Substitutions in a minibinder for a halobacterial winged helix-turn-helix protein

The target is a winged helix-turn-helix domain-containing protein from Halobacteria.

Target sequence: MGDPKLSKRLFRQFLVALETMKPEQWDRSDFEAVSGLFQGLAHEARLALLLGIYHGKSLNEIAEFLEITRGGMQDHLEKLIDCELLYRPEETGKTYGLTPFGLFFVEFLLQNEETLVEALGELRLEEKRVELAVEEVRNEAEEQDISLSEKEWQRKVHSRKWEQAWDDVKDSLGVGE

Starting binder sequence: STEEFRKDVEELAKQFPPKSRRLLLSGFDLFERVMKDPGSSGSQKIFAAFIFLMSMAIVIASR

Modelled complex:
Amino acid sequence: MGDPKLSKRLFRQFLVALETMKPEQWDRSDFEAVSGLFQGLAHEARLALLLGIYHGKSLNEIAEFLEITRGGMQDHLEKLIDCELLYRPEETGKTYGLTPFGLFFVEFLLQNEETLVEALGELRLEEKRVELAVEEVRNEAEEQDISLSEKEWQRKVHSRKWEQAWDDVKDSLGVGE
Amino acid sequence: STEEFRKDVEELAKQFPPKSRRLLLSGFDLFERVMKDPGSSGSQKIFAAFIFLMSMAIVIASR
Repeated sequence: MGDPKLSKRLFRQFLVALETMKPEQWDRSDFEAVSGLFQGLAHEARLALLLGIYHGKSLNEIAEFLEITRGGMQDHLEKLIDCELLYRPEETGKTYGLTPFGLFFVEFLLQNEETLVEALGELRLEEKRVELAVEEVRNEAEEQDISLSEKEWQRKVHSRKWEQAWDDVKDSLGVGE
Repeated sequence: STEEFRKDVEELAKQFPPKSRRLLLSGFDLFERVMKDPGSSGSQKIFAAFIFLMSMAIVIASR
């Protein structure tokens, strides 16, 4: 499916855009900052905070929805400021705004809201996936009368879990072929 | 040019179902806005590029 010339042209255009970022000059601090962004986003309370602020909800409304204390709320807000998703317009004020980057990211989230909710549901199934993968690998080894080393066992379980999770992600995106 | 890039992304996106199309177009929109904003840091640009790359990879690889 698709035009092979289109795919090649798109990849080339992406590579050209990447070169404007001067990737040969990237260093450890750039990757530490990117890691900080992923860590700042890796919490459902912080995602809810970003969405709530975008929709004009008060911090009290958001804290009540999340059932967290104001202290817990403050910790999340500070992490979002640290990764430059939020800012405080007044140093002594109690209002927070989305940075331009924060706004761009929230709008990306909103366009994929249904997919993100489904993905969070799949993450909560992680323990069940591990249990099923362990059982499946064990049954295969017993059936074939094979003794697996610890490394071999862990590798097979990880691979089986990943295959299932990947299929679930593809279903969530609506790609069936 | 940047206009050609966007048109090519839109053309590719038409080949996919609604959820995949939305992911691809929104991933590109995030990337384009971050790259064009003079206030964006290098790490924000790297992050946006990664998100768009993953969006493309997921949609294309899932066919």

The structures and binding effects described here may be plausible, but all are computed and none has been measured.

Trial 1. Problem: Q44, in the binder's third helix, hydrogen-bonds to target E84 and rests against target F101. Would Q44R hurt the binder's predicted grip on the target? Solution: Yes, it is predicted to weaken binding, so the starting design remains the running best. The arginine keeps F101, forms a salt bridge with E84, and reaches target L37 and the backbone of target C83. These added contacts look favorable and do not explain the decline.

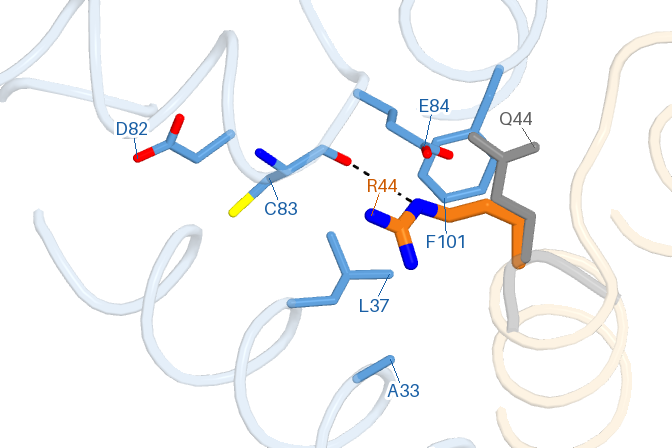
Q44R beside target L37, C83, E84 and F101, with the old side chain in gray, the new one in orange and the target's residues in blue. These views use one predicted model apiece and draw its polar contacts as dashes; some don't hold up in repeat predictions, and the text doesn't count them.

Trial 2. Problem: Binder F47, in the third helix, sits among target L37, F38, L41, F101 and F105. Claim: the F47D variant is a better predicted binder than the running best. Agree or disagree? Solution: Disagree; it is predicted to bind far worse and is dropped. No reliable bound arrangement emerges. Aspartate probably suits this hydrophobic pocket poorly because it removes the ring and brings a charge that is costly to take out of water.

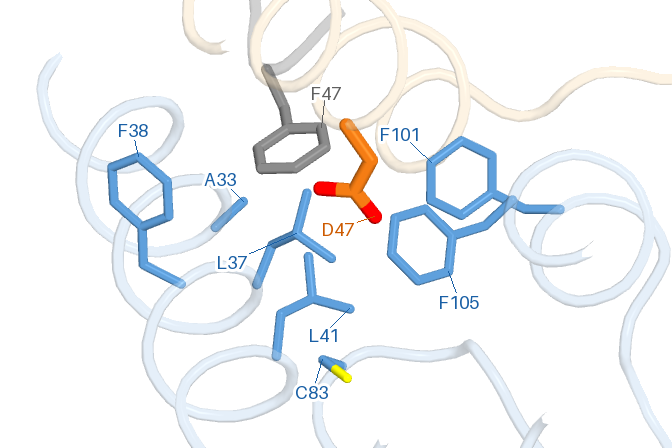
F47D with target L37, F38, L41, F101 and F105.

Trial 3. Problem: F5, in the binder's first helix, lies against target L10, Q13 and F14. Does F5S make the modelled association less stable? Solution: Yes, the computed association becomes less stable, and F5 stays. Serine offers only a hydrogen bond to Q13. Binder D8 also shifts its packing from target L6, R9 and L10 to Q13, while binder L24 and M56 pick up L10. The rearrangement apparently cannot replace the nonpolar cover the ring provided.

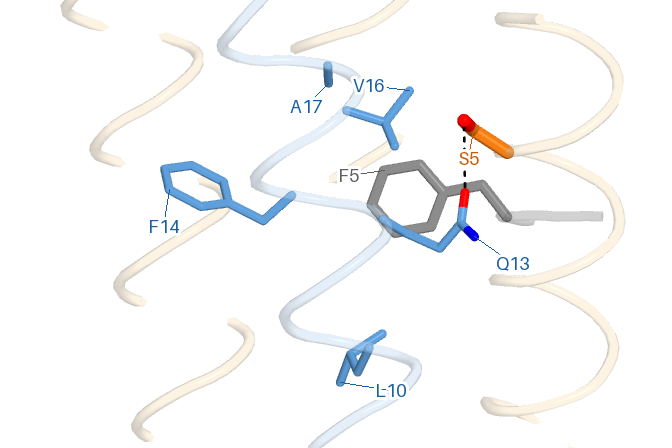
F5S with target L10, Q13 and F14.

Trial 4. Problem: Binder D37, in the loop between the second and third helices, touches target F104. Does predicted binding survive D37I intact? Solution: Yes, it is expected to stay about the same, and the running best is unchanged. Isoleucine retains F104 and adds target P100 and F101. Those nonpolar neighbors suit it chemically, but the wider contact brings no clear advantage.

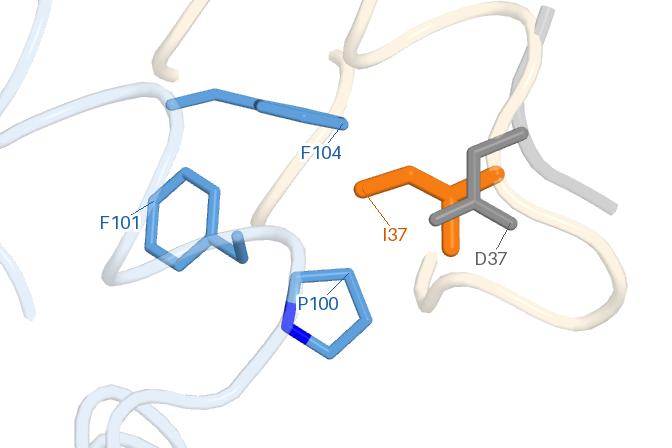
D37I with target P100, F101 and F104.

Trial 5. Problem: I46, in the binder's third helix, nestles against target M21, W26 and V34. Would the I46A variant be expected to bind better or worse than the running best? Solution: Far worse, according to the prediction, so I46 stays. Alanine holds on to W26 alone. Its methyl group is probably too short to fill the hydrophobic space extending to M21 and V34.

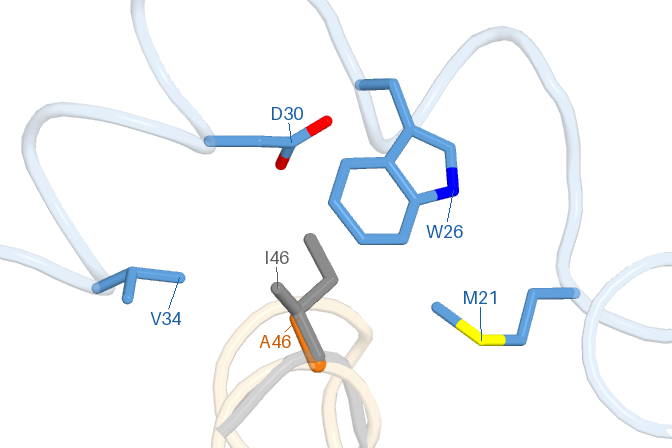
I46A with target M21, W26 and V34.

Trial 6. Problem: Binder Q44 pairs a hydrogen bond to target E84 with contact against target F101. Is the modelled interaction likely to be reinforced by Q44Y? Solution: No, it is predicted to be severely undermined, and the substitution is discarded. The variant cannot be placed on the target with confidence. Since arginine also fares worse here, the site may favor glutamine's particular size and polar tip over larger side chains.

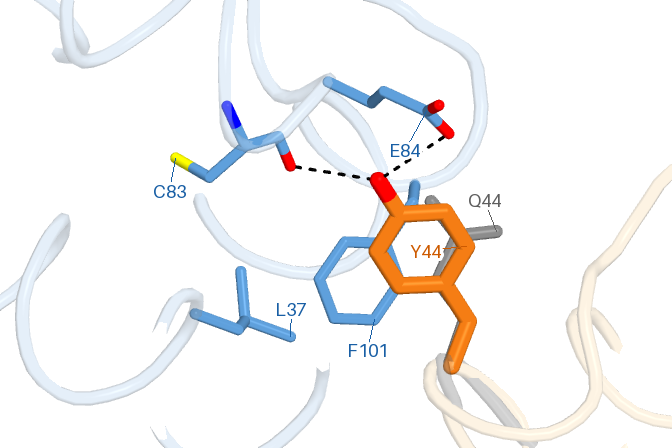
Q44Y with target L37, C83, E84 and F101.

Trial 7. Problem: L30, in the binder's second helix, faces target F104, F105 and F108. Would L30F hurt the binder's predicted grip? Solution: No, it is predicted to improve it, and the L30F variant becomes the running best. Phenylalanine keeps those partners and also reaches target F101. A broad, flat ring probably fits this aromatic cluster more fully than leucine does.

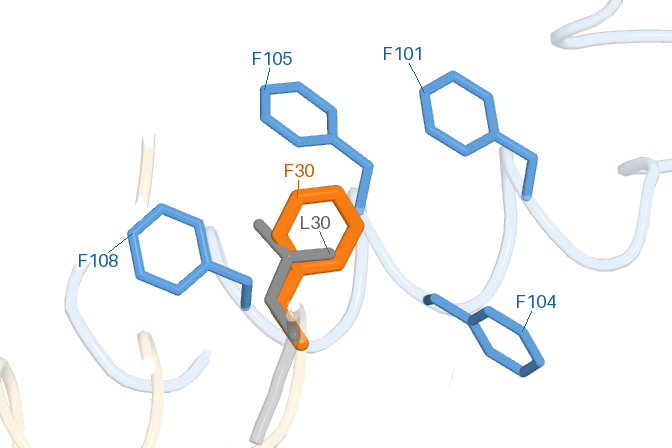
L30F with target F101, F104, F105 and F108.

Trial 8. Problem: The ring of binder F47 is surrounded by target L37, F38, L41, F101 and F105. Claim: the F47Y variant is a better predicted binder than the running best. Agree or disagree? Solution: Disagree; its computed binding is far worse, and F47 is retained. The complex has no dependable modelled structure. Tyrosine adds only a hydroxyl, which suggests that the pocket has little room or tolerance for a polar group.

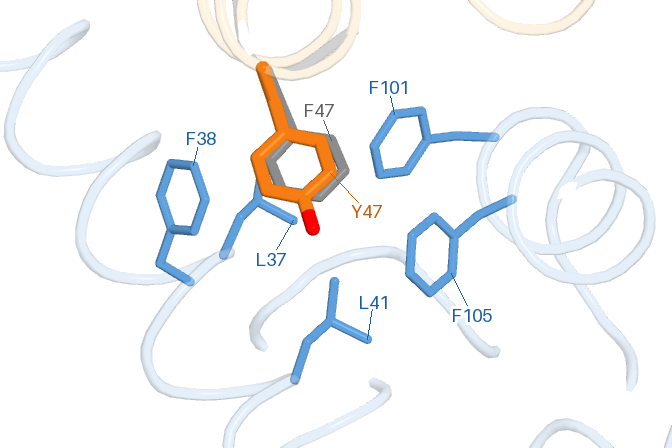
F47Y with target L37, F38, L41, F101 and F105.

Trial 9. Problem: Binder P17, in the loop after the first helix, touches G174 near the end of the target chain. Does P17S make the modelled association less stable? Solution: No, predicted stability is about the same, and the running best stands. Serine finds no lasting partner, and binder K19, S20 and I58 lose their contacts with target L173. This end of the target seems to contribute little.

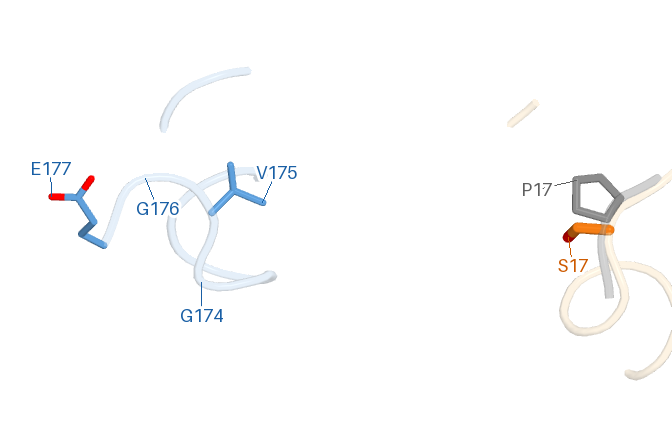
P17S with target G174, V175, G176 and E177.

Trial 10. Problem: M56, in the binder's third helix, leans on target F14. Does predicted binding survive M56Y intact? Solution: Yes, it is computed to be roughly unchanged, and the substitution is not adopted. Tyrosine gives up F14 and only grazes target S7 and L10. The methionine's contact may be dispensable because other binder residues also cover F14.

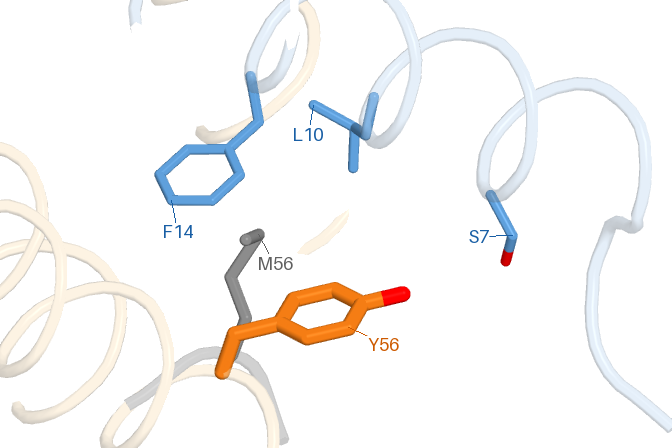
M56Y with target S7, L10 and F14.

Trial 11. Problem: Binder F50, in the third helix, meets target F38. Would the F50W variant be expected to bind better or worse than the running best? Solution: The prediction is worse, so F50 stays. Tryptophan still meets F38 and gains no partner, so the contacts do not reveal the cause. Its larger ring system may simply fit less comfortably.

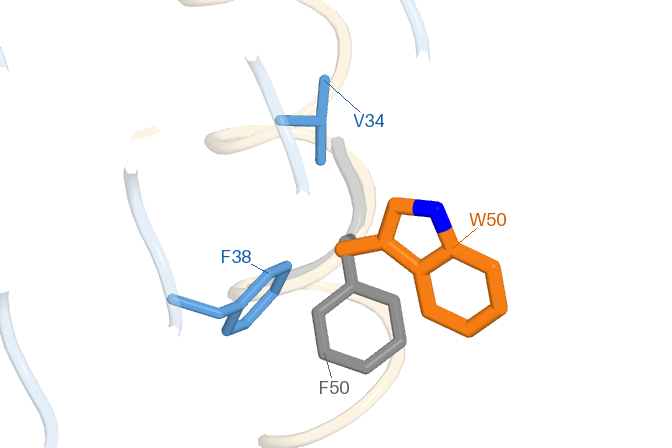
F50W with target V34 and F38.

Trial 12. Problem: Binder F47 occupies the pocket lined by target L37, F38, L41, F101 and F105. Is the modelled interaction likely to be reinforced by F47Q? Solution: No, it is expected to be greatly undermined, and the variant is set aside. How it would sit on the target is uncertain. Glutamine is neutral, so charge alone cannot account for the losses at this position. Aspartate, tyrosine and glutamine all bring polar atoms into a nonpolar site, which is the likelier shared cause.

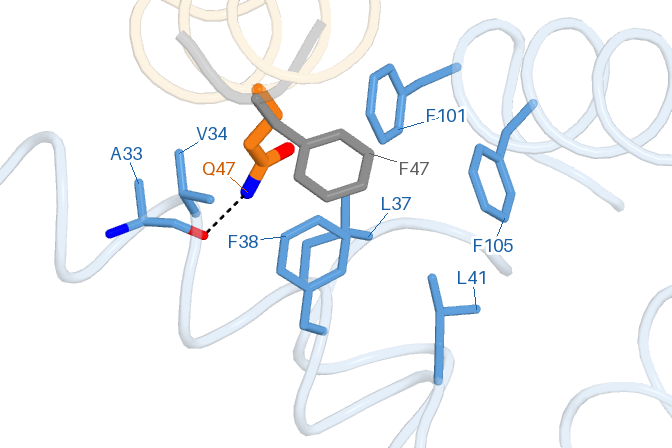
F47Q with target L37, F38, L41, F101 and F105.

Trial 13. Problem: E4, in the binder's first helix, only brushes target Q13. Would E4D hurt the binder's predicted grip? Solution: No, modelled binding should hold steady, and the running best remains in place. Aspartate brushes Q13 in the same way, while binder I58 loses touch with target L173. Shortening a side chain with so marginal a contact, while keeping its charge, probably changes little.

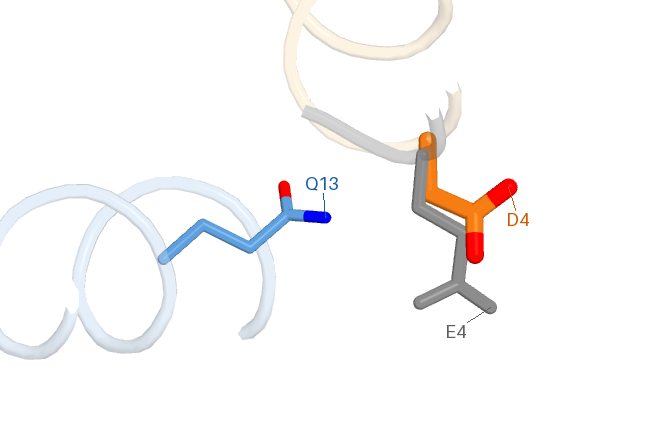
E4D with target Q13.

Trial 14. Problem: The amide of binder Q44 hydrogen-bonds to target E84, and the residue also touches target F101. Claim: the Q44V variant is a better predicted binder than the running best. Agree or disagree? Solution: Disagree; it is predicted to bind worse, and Q44 is kept. Valine touches both residues but lacks the hydrogen bond. Binder S41 bonds to E84 instead and binder D37 reaches target P100, while binder V34 leaves target F101 and binder S43 leaves target A33. With arginine and tyrosine also disfavored, glutamine's combination of size and polarity seems to matter.

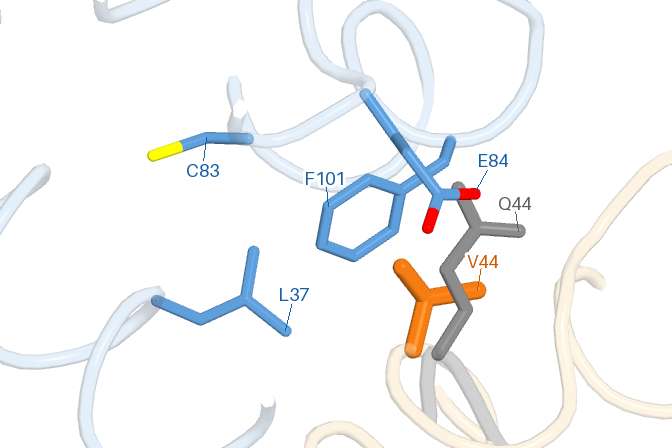
Q44V with target L37, C83, E84 and F101.

Trial 15. Problem: L23, in the binder's second helix, rests against target F108 and N112. Does L23R make the modelled association less stable? Solution: Yes, the predicted association is less stable, so L23 stays. Arginine leaves F108 and merely skims target N112 and T115. Binder R22 gains a salt bridge to target E114, and binder K19, S20 and I58 lose target L173. Those L173 contacts also vanish in trial 9 without a clear penalty, so the lost nonpolar contact with F108 is the likelier cause.

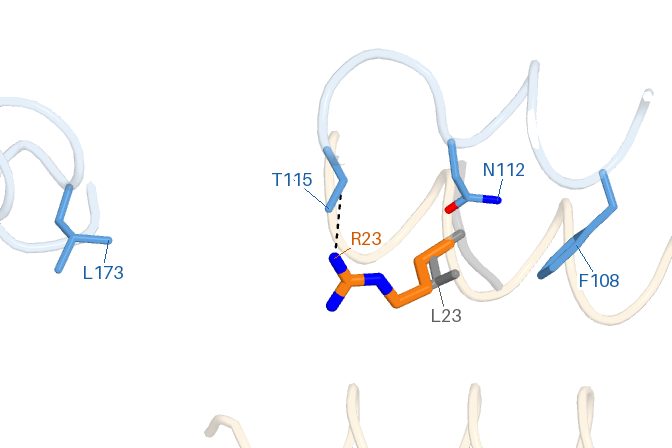
L23R with target F108, N112, T115 and L173.

Trial 16. Problem: S43, early in the binder's third helix, touches target A33. Does predicted binding survive S43A intact? Solution: Yes, and it is predicted to improve, making L30F/S43A the running best. Alanine keeps the A33 contact, while binder K19, S20 and I58 let go of target L173. The contacts do not explain the gain. Alanine may help by favoring a helix and presenting a wholly nonpolar side chain to A33.

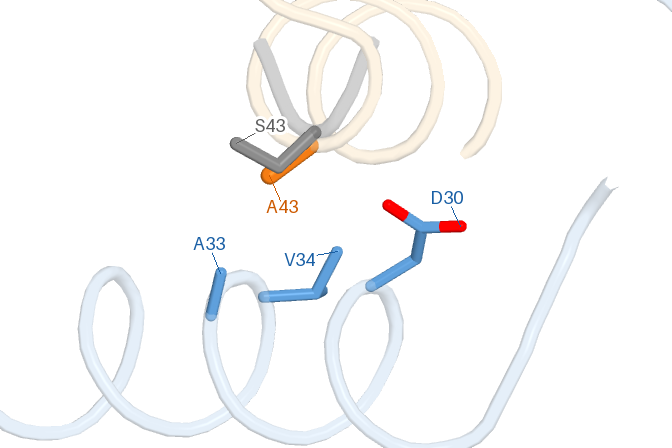
S43A with target D30, A33 and V34.

Trial 17. Problem: Binder A49, in the third helix, contacts target F14. Would the A49V variant be expected to bind better or worse than the running best? Solution: Neither; the prediction is about the same, and A49 stays. Valine adds target L18 and M21, and binder L12 reaches target M1. However, binder K45 and I46 lose M21, and binder F31 loses target A17. The gains and losses may cancel.

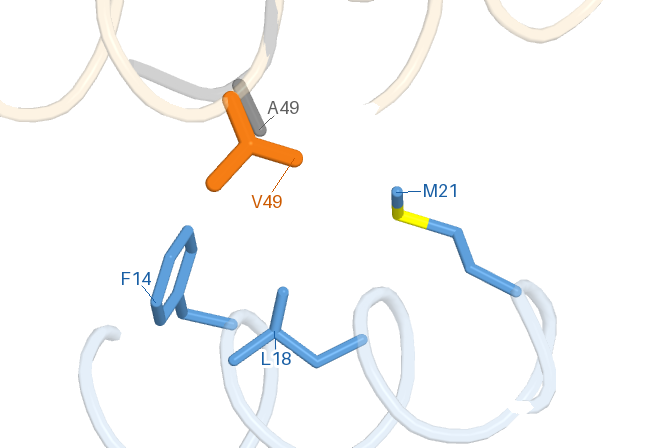
A49V with target F14, L18 and M21.

Trial 18. Problem: In the L30F/S43A design, binder F47 still lies among target L37, F38, L41, F101 and F105. Is the modelled interaction likely to be reinforced by F47Y in this setting? Solution: No, it is again predicted to be heavily undermined, and F47 stays. This time tyrosine is modelled in the pocket with the same partners, so the contacts alone do not explain the loss. A hydroxyl buried without a hydrogen-bond partner is a plausible cost.

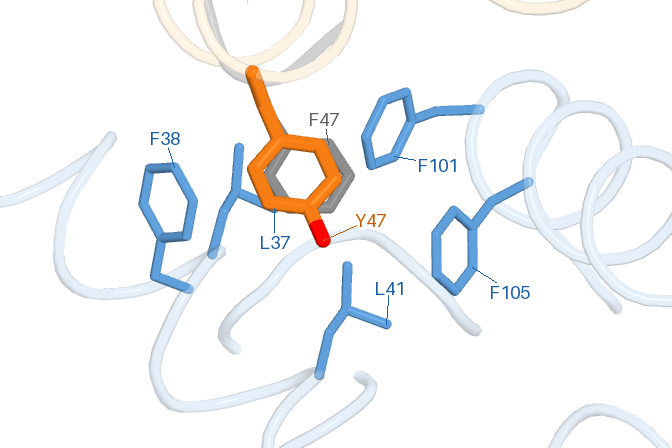
F47Y with target L37, F38, L41, F101 and F105.

Trial 19. Problem: K45, in the binder's third helix, lies along target M21. Would K45F hurt the binder's predicted grip? Solution: No, computed binding holds about steady, and the substitution is not carried forward. Phenylalanine touches M21 and adds target L18, but binder M35 and I46 lose M21. The ring seems to redistribute the packing around M21 without improving it.

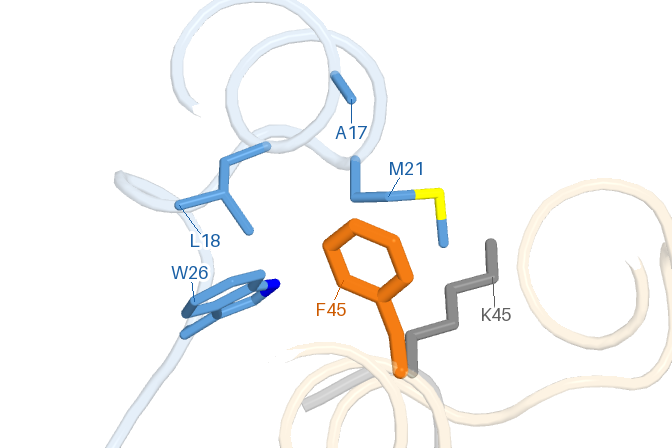
K45F with target A17, L18, M21 and W26.

The best design overall is L30F/S43A. It is predicted to bind far better than the starting design, and its interface is modelled with confidence.

Final binder sequence: STEEFRKDVEELAKQFPPKSRRLLLSGFDFFERVMKDPGSSGAQKIFAAFIFLMSMAIVIASR

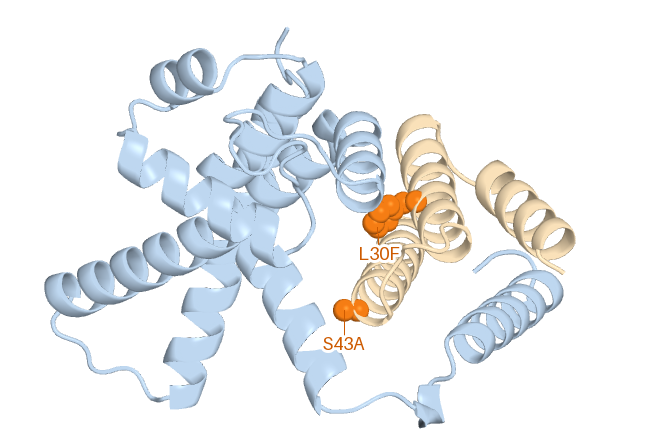
The final complex, with the target in pale blue, the binder in pale orange and the substituted side chains F30 and A43 as orange spheres.

The predictions favor a binder that covers this target's hydrophobic surface with closely fitting nonpolar side chains. Binder position 47 calls for phenylalanine among target L37, F38, L41, F101 and F105, and position 46 for a bulky nonpolar residue such as isoleucine against target M21, W26 and V34. At binder position 30, phenylalanine is preferred to leucine against target F101, F104, F105 and F108. Binder F5, L23 and F50 support this core at target L10 and F14, F108, and F38, respectively. Alanine is favored over serine at binder position 43, facing target A33, while glutamine is the best residue tried at position 44, beside target E84.

The predictions argue against polar groups at binder position 47, even a single hydroxyl, and against shrinking positions 5 or 46, putting arginine at 23 or enlarging 50 to tryptophan. Binder positions 4, 17, 37, 45, 49 and 56 tolerate the substitutions tried without clear benefit. Extra contacts, even a salt bridge, do not by themselves bring stronger predicted binding, and a close fit of shape and polarity appears to matter more.